A nanobody against a stress-response A/B barrel protein

The target was a stress-response A/B barrel domain-containing protein from Streptosporangiales.

Target sequence: MIYHQVRLAMKPDAPEDQVQHALDLMRTLGEKLDVVEFFMVGRDFGGEFHYGAMYALKDIDAFRTYMYDPLHRQIDAIGLPLTANMISQDLTDDPDPEIGAKIAQVHTDRFSDHPELLGLVESLDAYEGSGVPTDDSKPQS

Starting nanobody, numbered sequentially along the chain: QLQLVESGGGLVQAGGSMRLSCAASRNIELMLVGWHRQAPGKQRELVAKILLDYKDYADSVKGRFTISRDNTKNTVYLQMNSLKVEDTAVYYCAALNFATFRRYWGQGTQVTVSS

This is the structural model for those sequences.
């Protein structure tokens, strides 16, 4: 199994109706695809993120099918402009020693095959990722 | 944890050339790597980016700057030709992991173009 997880912090000025529409498309993606064993789309509490999703995929081939679905690309086109910060994580119990490299390759191939998504990722540059310190008075932050 | 170290900056006369290097502590072959710059009193801007064989440039540097990489050295380069005074900035290397959406920044290297 590969468990694809995302956590999303929305821009303060993101219209609520557009945010909810993007979340509904994420639910539709999980309902549409036979390769999705189960999924959730919901709220995130206790930190800087507002929403999260998880999609459970049987193997690397199912993961590739999910990642390449045109609705996934549409969700990125609608959702990335609304997003201040996002993190993604892939958890797996697959014993293949190459599984991490295969997962990374699918992510990279998807963006390489659809370079218009690179411009949307640049829309996140003004709202830096969670790994970038924003308080220079705390060198460890 | 990924560390990025820029080098190759310094003082150059207008019309000159300079090559910047971004050395990574880990393999960055599958990452989106970009060169950004920030001039005094201006916002940081993307100058060039590379992903696998895909390359793209800001209009202000197209035809003058070339991004490239050597995966055996975990290094990305910015070749800057026909330098202009307006190219004076701190140049930052950044890498984005598409699996995590984590972005990593170098400390920057100063480029100063004198007339």
């Amino acid at each position: 199994m590969i468990y694809h997880q995302v956590r999303l912090a929305m821009k303060p000025d993101a219209p609520e109706d557009q945010v909810q529409h993007a979340l509904d498309l994420m639910r539709t993606l999980g309902e549409k695809l036979d390769v999705v064993e189960f999924f959730m789309v919901g709220r995130d509490f206790g930190g800087e993120f507002h929403y999260g999703a998880m999609y459970a995929l049987k193997d690397i081939d199912a993961f590739r099918t999910y990642m390449y679905d045109p609705l996934h690309r549409q969700i990125d086109a609608i959702g990335l402009p609304l997003t201040a910060n996002m993190i993604s994580q892939d958890l797996t119990d697959d014993p293949d020693p190459e599984i991490g490299a295969k997962i990374a390759q699918v992510h990279t191939d998807r963006f390489s095959d659809h370079p218009e998504l690179l411009g949307l990722v640049e829309s996140l540059d003004a709202y830096e990722g969670s790994g970038v310190p924003t308080d220079d008075s705390k060198p460890q932050s | 944890q990924l560390q990025l170290v820029e080098s190759g900056g310094g003082l150059v006369q207008a019309g000159g050339s300079m090559r910047l290097s971004c050395a990574a502590s880990r393999n960055i072959e599958l990452m989106l790597v970009g060169w950004h710059r920030q001039a005094p009193g201006k916002q940081r801007e993307l100058v060039a980016k590379i992903l696998l064989d895909y390359k793209d440039y800001a209009d202000s540097v197209k035809g003058r700057f070339t991004i490239s990489r050597d995966n055996t050295k975990n290094t990305v380069y910015l070749q800057m030709n026909s330098l202009k005074v307006e190219d004076t900035a701190v140049y930052y290397c950044a890498a984005l992991n598409f699996a995590t959406f984590r972005r990593y920044w170098g400390q920057g290297t100063q480029v100063t173009v004198s007339s």

Every structure and every effect on binding described here was computed, and none was measured.

1. The mutation T100->Y, in CDR3 of the nanobody, was predicted to weaken binding, so the starting design remained the reference, the best design so far. T100 had made a main-chain hydrogen bond with the backbone of S88, in a target strand. Tyrosine lost that bond and lay against target Q89, while the nanobody shifted and its R103 met target D125. The large ring probably kept the two backbones from pairing.

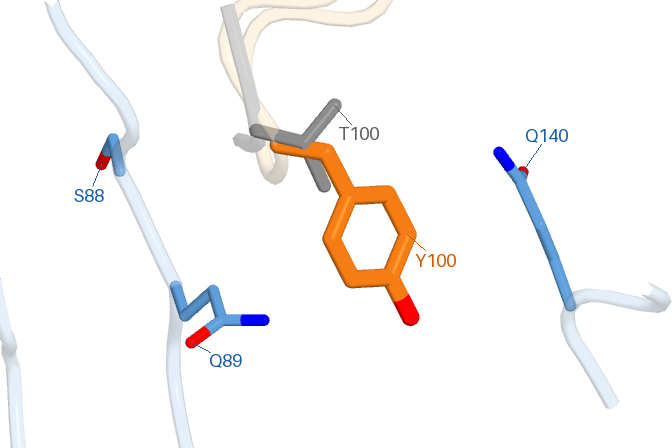
T100->Y beside target S88, Q89 and Q140, with the old side chain in gray, the new one in orange and target residues in blue. In every panel, a dashed line is a polar contact in that particular model; the description keeps to bonds found in a majority of the models.

2. Together, L52->F in CDR2 and R103->Q in CDR3 weakened predicted binding greatly and were dropped. L52 had rested on T108 in a target helix, and R103 had only grazed target V121 and L124. The variant could not be placed reliably on the target, so no contacts showed whether the added bulk, the lost charge or both were responsible.

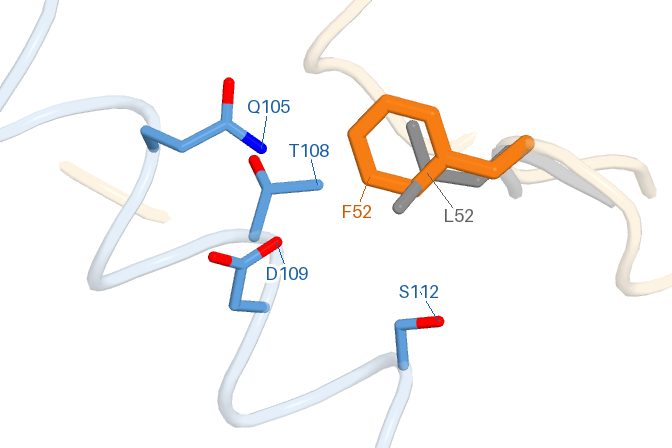
L52->F, superimposed on the reference pose, near target Q105, T108, D109 and S112.

3. In CDR1, L30->Q was predicted to weaken binding. Leucine had covered A104, Q105 and T108 along the target helix. Glutamine kept the backbone hydrogen bond to T108 and added a further bond to it, but left A104; the pose moved, and nanobody R103 reached target D125. The new polar bond apparently did not repay the loss of nonpolar packing, and leucine stayed.

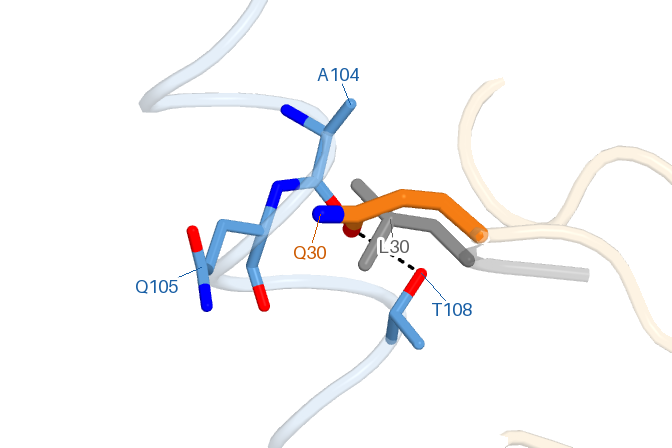
L30->Q with target A104, Q105 and T108.

4. Weaker binding was also predicted for F98->I in CDR3, which was not kept. Phenylalanine had contacted target H107, F111 and L118, with a backbone hydrogen bond to H107. Isoleucine touched H107, T108 and F111 but lost both that bond and L118. Since both residues are hydrophobic, shape may have mattered: isoleucine is shorter and branches right beside the backbone.

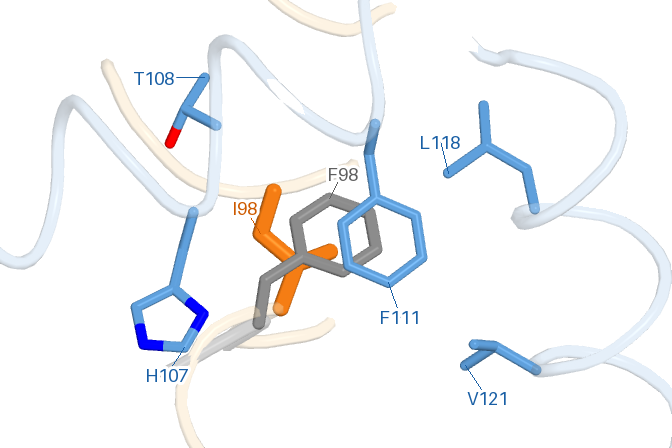
F98->I among target H107, T108, F111, L118 and V121.

5. This step combined L52->Q with F98->E and was predicted to weaken binding, leaving the reference unchanged. Q52 stayed on target T108 and gained a hydrogen bond to S112. E98 bonded to target T108 but gave up L118 and the backbone bond to H107. Nanobody L51 and F101 also lost target S112 and F111, respectively. A carboxylate against the F111 ring was a plausible cost, although neither mutation was tested alone.

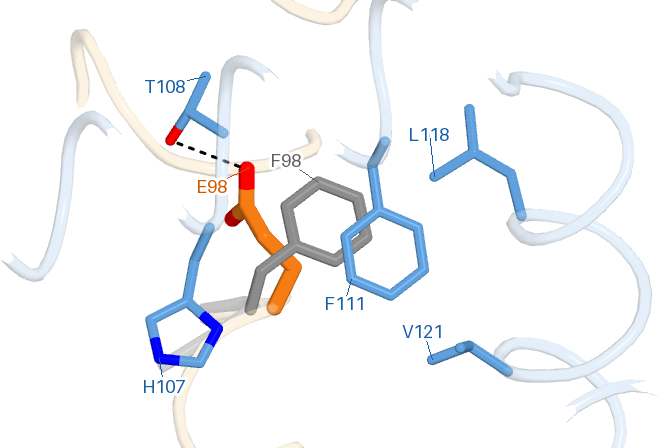
F98->E with target H107, T108, F111 and L118.

6. T100->W weakened modelled binding and was discarded. Tryptophan only brushed target I87, S88 and Q89, and the main-chain bond to S88 disappeared. As the pose shifted, nanobody A99 came away from target H107. With tyrosine in step 1, this suggested that big aromatic residues here prevent a close approach to the strand.

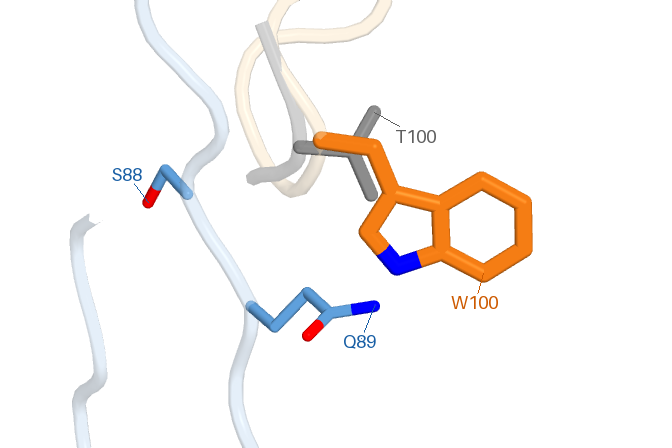
T100->W next to target S88 and Q89.

7. The pair L52->R and R103->K was predicted to strengthen binding, and both entered the reference. R52 kept the contact with target T108, extended to S112 and formed a salt bridge with D109, a natural partner for a long, positive side chain. Whereas R103 had hardly engaged the target, K103 hydrogen-bonded to the backbone of target E122, lay against Y127 and paired its main chain with that of E128. Nanobody R102 also gained a salt bridge to target E128, and framework W105 reached target Y127. Both sites gained contacts, so the credit could not be divided.

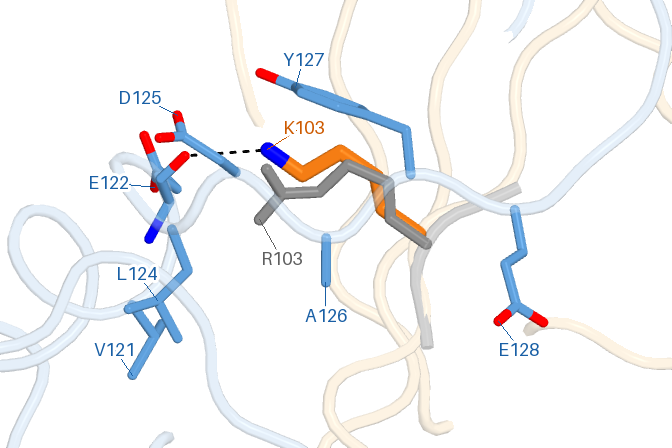
R103->K with target V121, E122, L124, Y127 and E128.

8. R52->G was predicted to weaken binding sharply, and arginine was retained. Glycine made no lasting contact, giving up the packing on target T108, D109 and S112 along with the salt bridge. Farther away, nanobody W105 lost a backbone hydrogen bond to target S130. This supported a real role for the arginine side chain, though glycine may also have loosened CDR2.

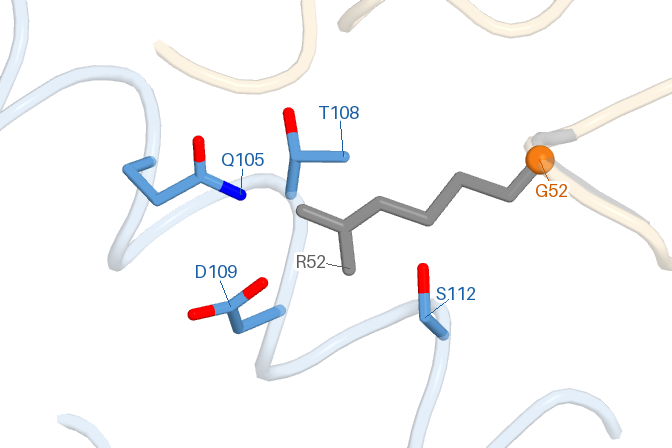
R52->G facing target Q105, T108, D109 and S112.

9. Next door in CDR2, L51->Y weakened predicted binding by a wide margin and was rejected. Leucine had sat against S112 and L118, both in helical parts of the target. No trustworthy pose emerged for the tyrosine variant. Its longer, rigid ring and polar tip may not have fitted there, but there were no contacts to confirm this.

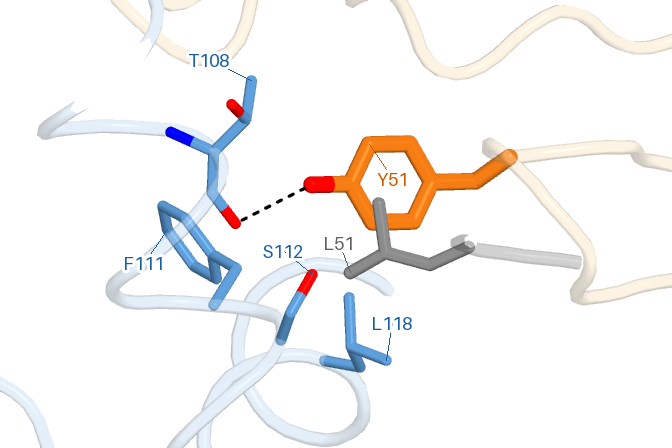
L51->Y with target T108, F111, S112 and L118.

10. The CDR3 mutation F101->L was predicted to strengthen binding and was carried forward. Phenylalanine had touched target M86, S88, F111, V121 and L124; in a shifted pose, leucine kept only M86, S88 and V121. Lost contacts did not explain the gain. Possibly a smaller, more flexible hydrophobic residue settled more easily between the target's strand and helix.

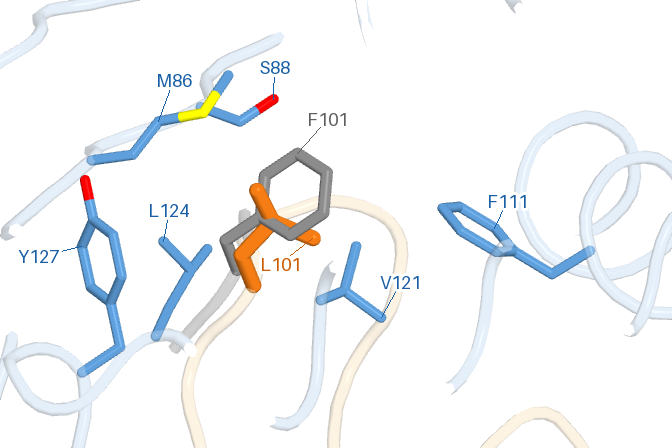
F101->L among target M86, S88, F111, V121 and L124.

11. Predicted binding was about the same after Y54->L in CDR2, so the reference kept tyrosine. The ring had lain on target P115 and L118, while leucine reached only P115 as the pose moved. The aromatic contact with L118 therefore seemed dispensable, perhaps because other nanobody residues also covered that side chain.

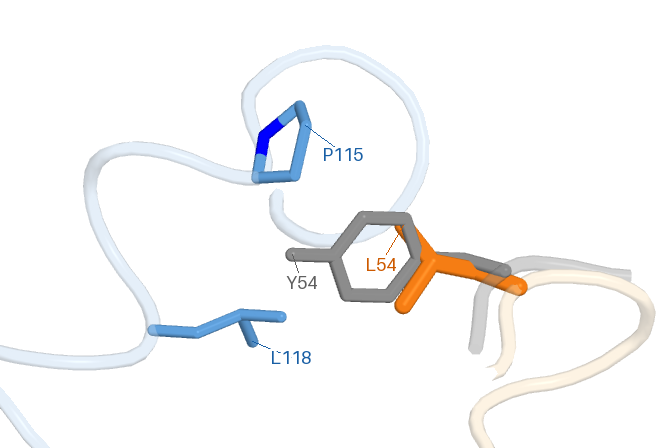
Y54->L beside target P115 and L118.

12. R102->K, in CDR3, made little difference to computed binding and was not adopted. In the current reference, R102 no longer had the salt bridge seen in step 7 and merely skimmed target Y127, G129 and K138. Lysine preserved the positive charge and, with a change of pose, leaned on target E128, a loop contact that brought no evident advantage.

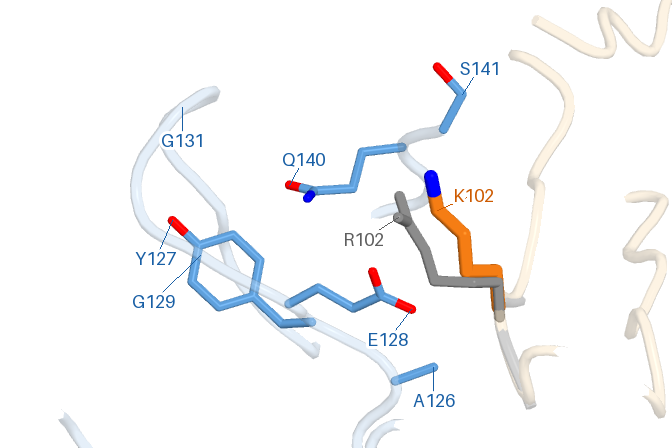
R102->K near target A126, Y127, E128 and G129.

13. Combining R26->N in CDR1 with Y104->F in CDR3 left predicted binding essentially unchanged, and neither was kept. Position 26 had no persistent target contact with either residue. Phenylalanine at 104 rested on target G129 just as tyrosine had, suggesting that the hydroxyl contributed little.

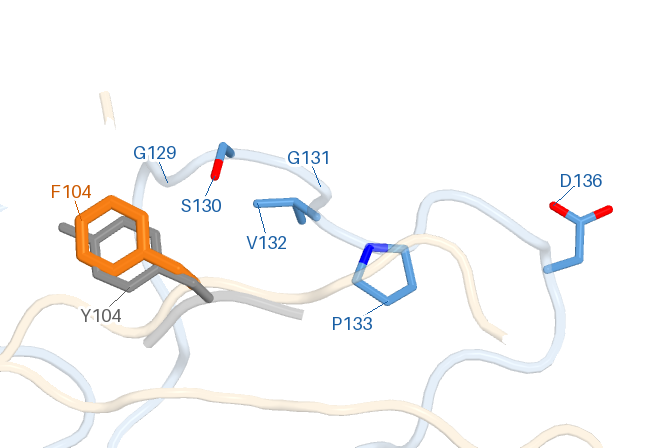
Y104->F with target G129, S130, G131 and V132.

14. The adjacent mutations F98->P and A99->S were predicted to leave binding much as it was, and the reference stood. Proline held target H107, T108 and F111 but not L118. Serine, like alanine, touched target H107 and made a backbone hydrogen bond to S88. The pose shifted, with nanobody L51 gaining target T108 and R52 losing its packing on target D109. Losing L118 from position 98 was thus tolerable here, though the changes may have offset one another.

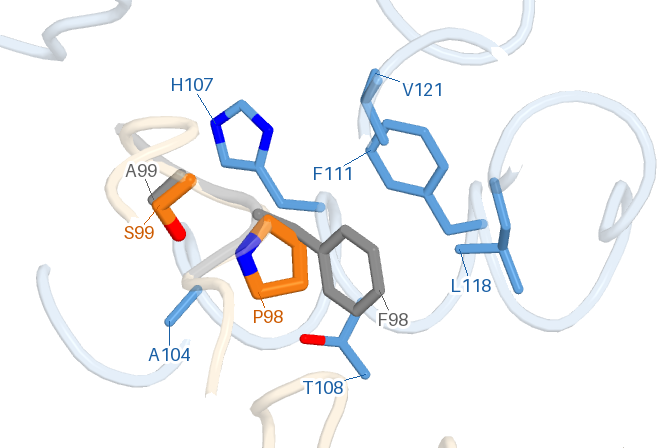
F98->P and A99->S with target A104, H107, T108, F111 and L118.

15. On its own, K103->M was predicted to weaken binding. Lysine had hydrogen-bonded to the backbone of target E122, and its main chain had paired with target Y127 and G129. Methionine simply lay on Y127. In the altered pose, nanobody L32 and K49 lost their packing on target E122, and L51 left target L118. Methionine has similar reach but no side-chain hydrogen-bond donor, so the lysine amine probably helped seat the nanobody. Lysine remained in the reference.

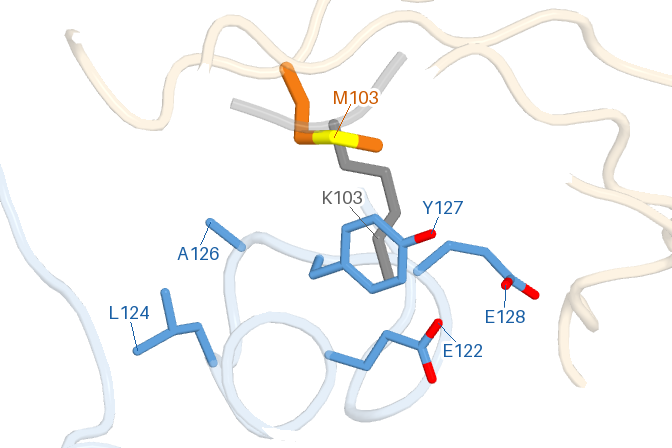
K103->M beside target E122, L124, A126, Y127 and E128.

16. F98->L strengthened predicted binding and joined the reference. Phenylalanine had spread over target H107, T108, F111 and L118, whereas leucine touched only the nonpolar F111 and L118. Nanobody L51 also lost target S112. No new contact accounted for the gain, which may have reflected an easier fit. Leucine branches farther from the backbone than isoleucine and, unlike it, retained L118, although the two were tested in different references.

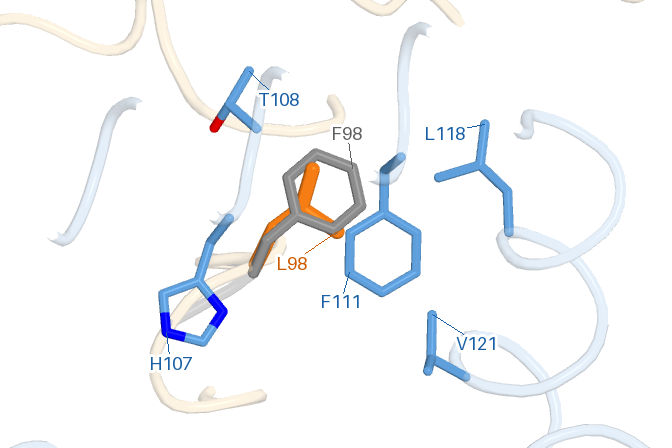
F98->L among target H107, T108, F111, L118 and V121.

17. With R102->M, modelled binding hardly changed, and arginine stayed. R102 now lay against target Y127 and G129, while methionine made only glancing contact with E128. Taken with step 12, this suggested that neither arginine's shape nor its charge was essential at this position.

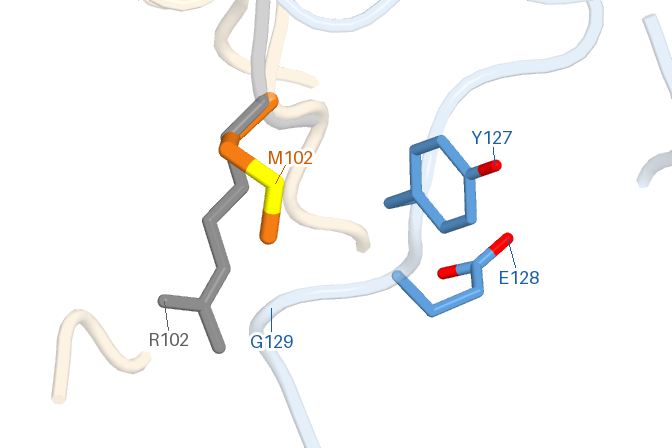
R102->M near target Y127, E128 and G129.

The best design overall was the reference from step 16. It carried L52->R, F98->L, F101->L and R103->K, had a confidently modelled interface, and was predicted to bind far more strongly than the starting nanobody.

Final sequence: QLQLVESGGGLVQAGGSMRLSCAASRNIELMLVGWHRQAPGKQRELVAKILRDYKDYADSVKGRFTISRDNTKNTVYLQMNSLKVEDTAVYYCAALNLATLRKYWGQGTQVTVSS

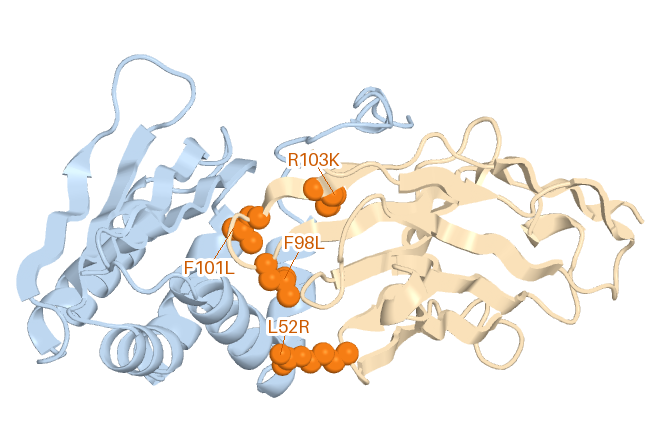
The final complex, with the target in pale blue, the nanobody in pale orange and the side chains that differ from the start as orange spheres.

Against this target, the predictions favored medium-sized hydrophobic side chains at the core of the interface. Nanobody L30 lay along target A104, Q105 and T108, its L51 and L98 met target F111 and L118, and its L101 spanned target M86, S88 and V121. Leucine outperformed the aromatic alternative at 51, 98 and 101. Compact residues at nanobody positions 99 and 100 allowed backbone hydrogen bonds to target S88.

Around that core, the predictions favored well-placed positive charges: arginine at 52 facing target D109, and lysine at 103 along the target's A126 to G129 loop. In the final model K103 kept its main-chain pairing, though not its bond to E122. Nanobody K49 and R44 formed salt bridges with target E122 and D136, and its W105 paired with the backbone of target S130, but these positions were never varied. Positions 26, 54, 102 and 104 tolerated the mutations tried.

The predictions argued against large aromatics at 51 and 100, glutamine at 30, glycine at 52, isoleucine at 98 and methionine at 103. Phenylalanine or glutamine at 52, glutamate at 98 and glutamine at 103 were suspect only as members of pairs. Overall, good fit and preserved backbone pairing appeared to matter more than added bulk.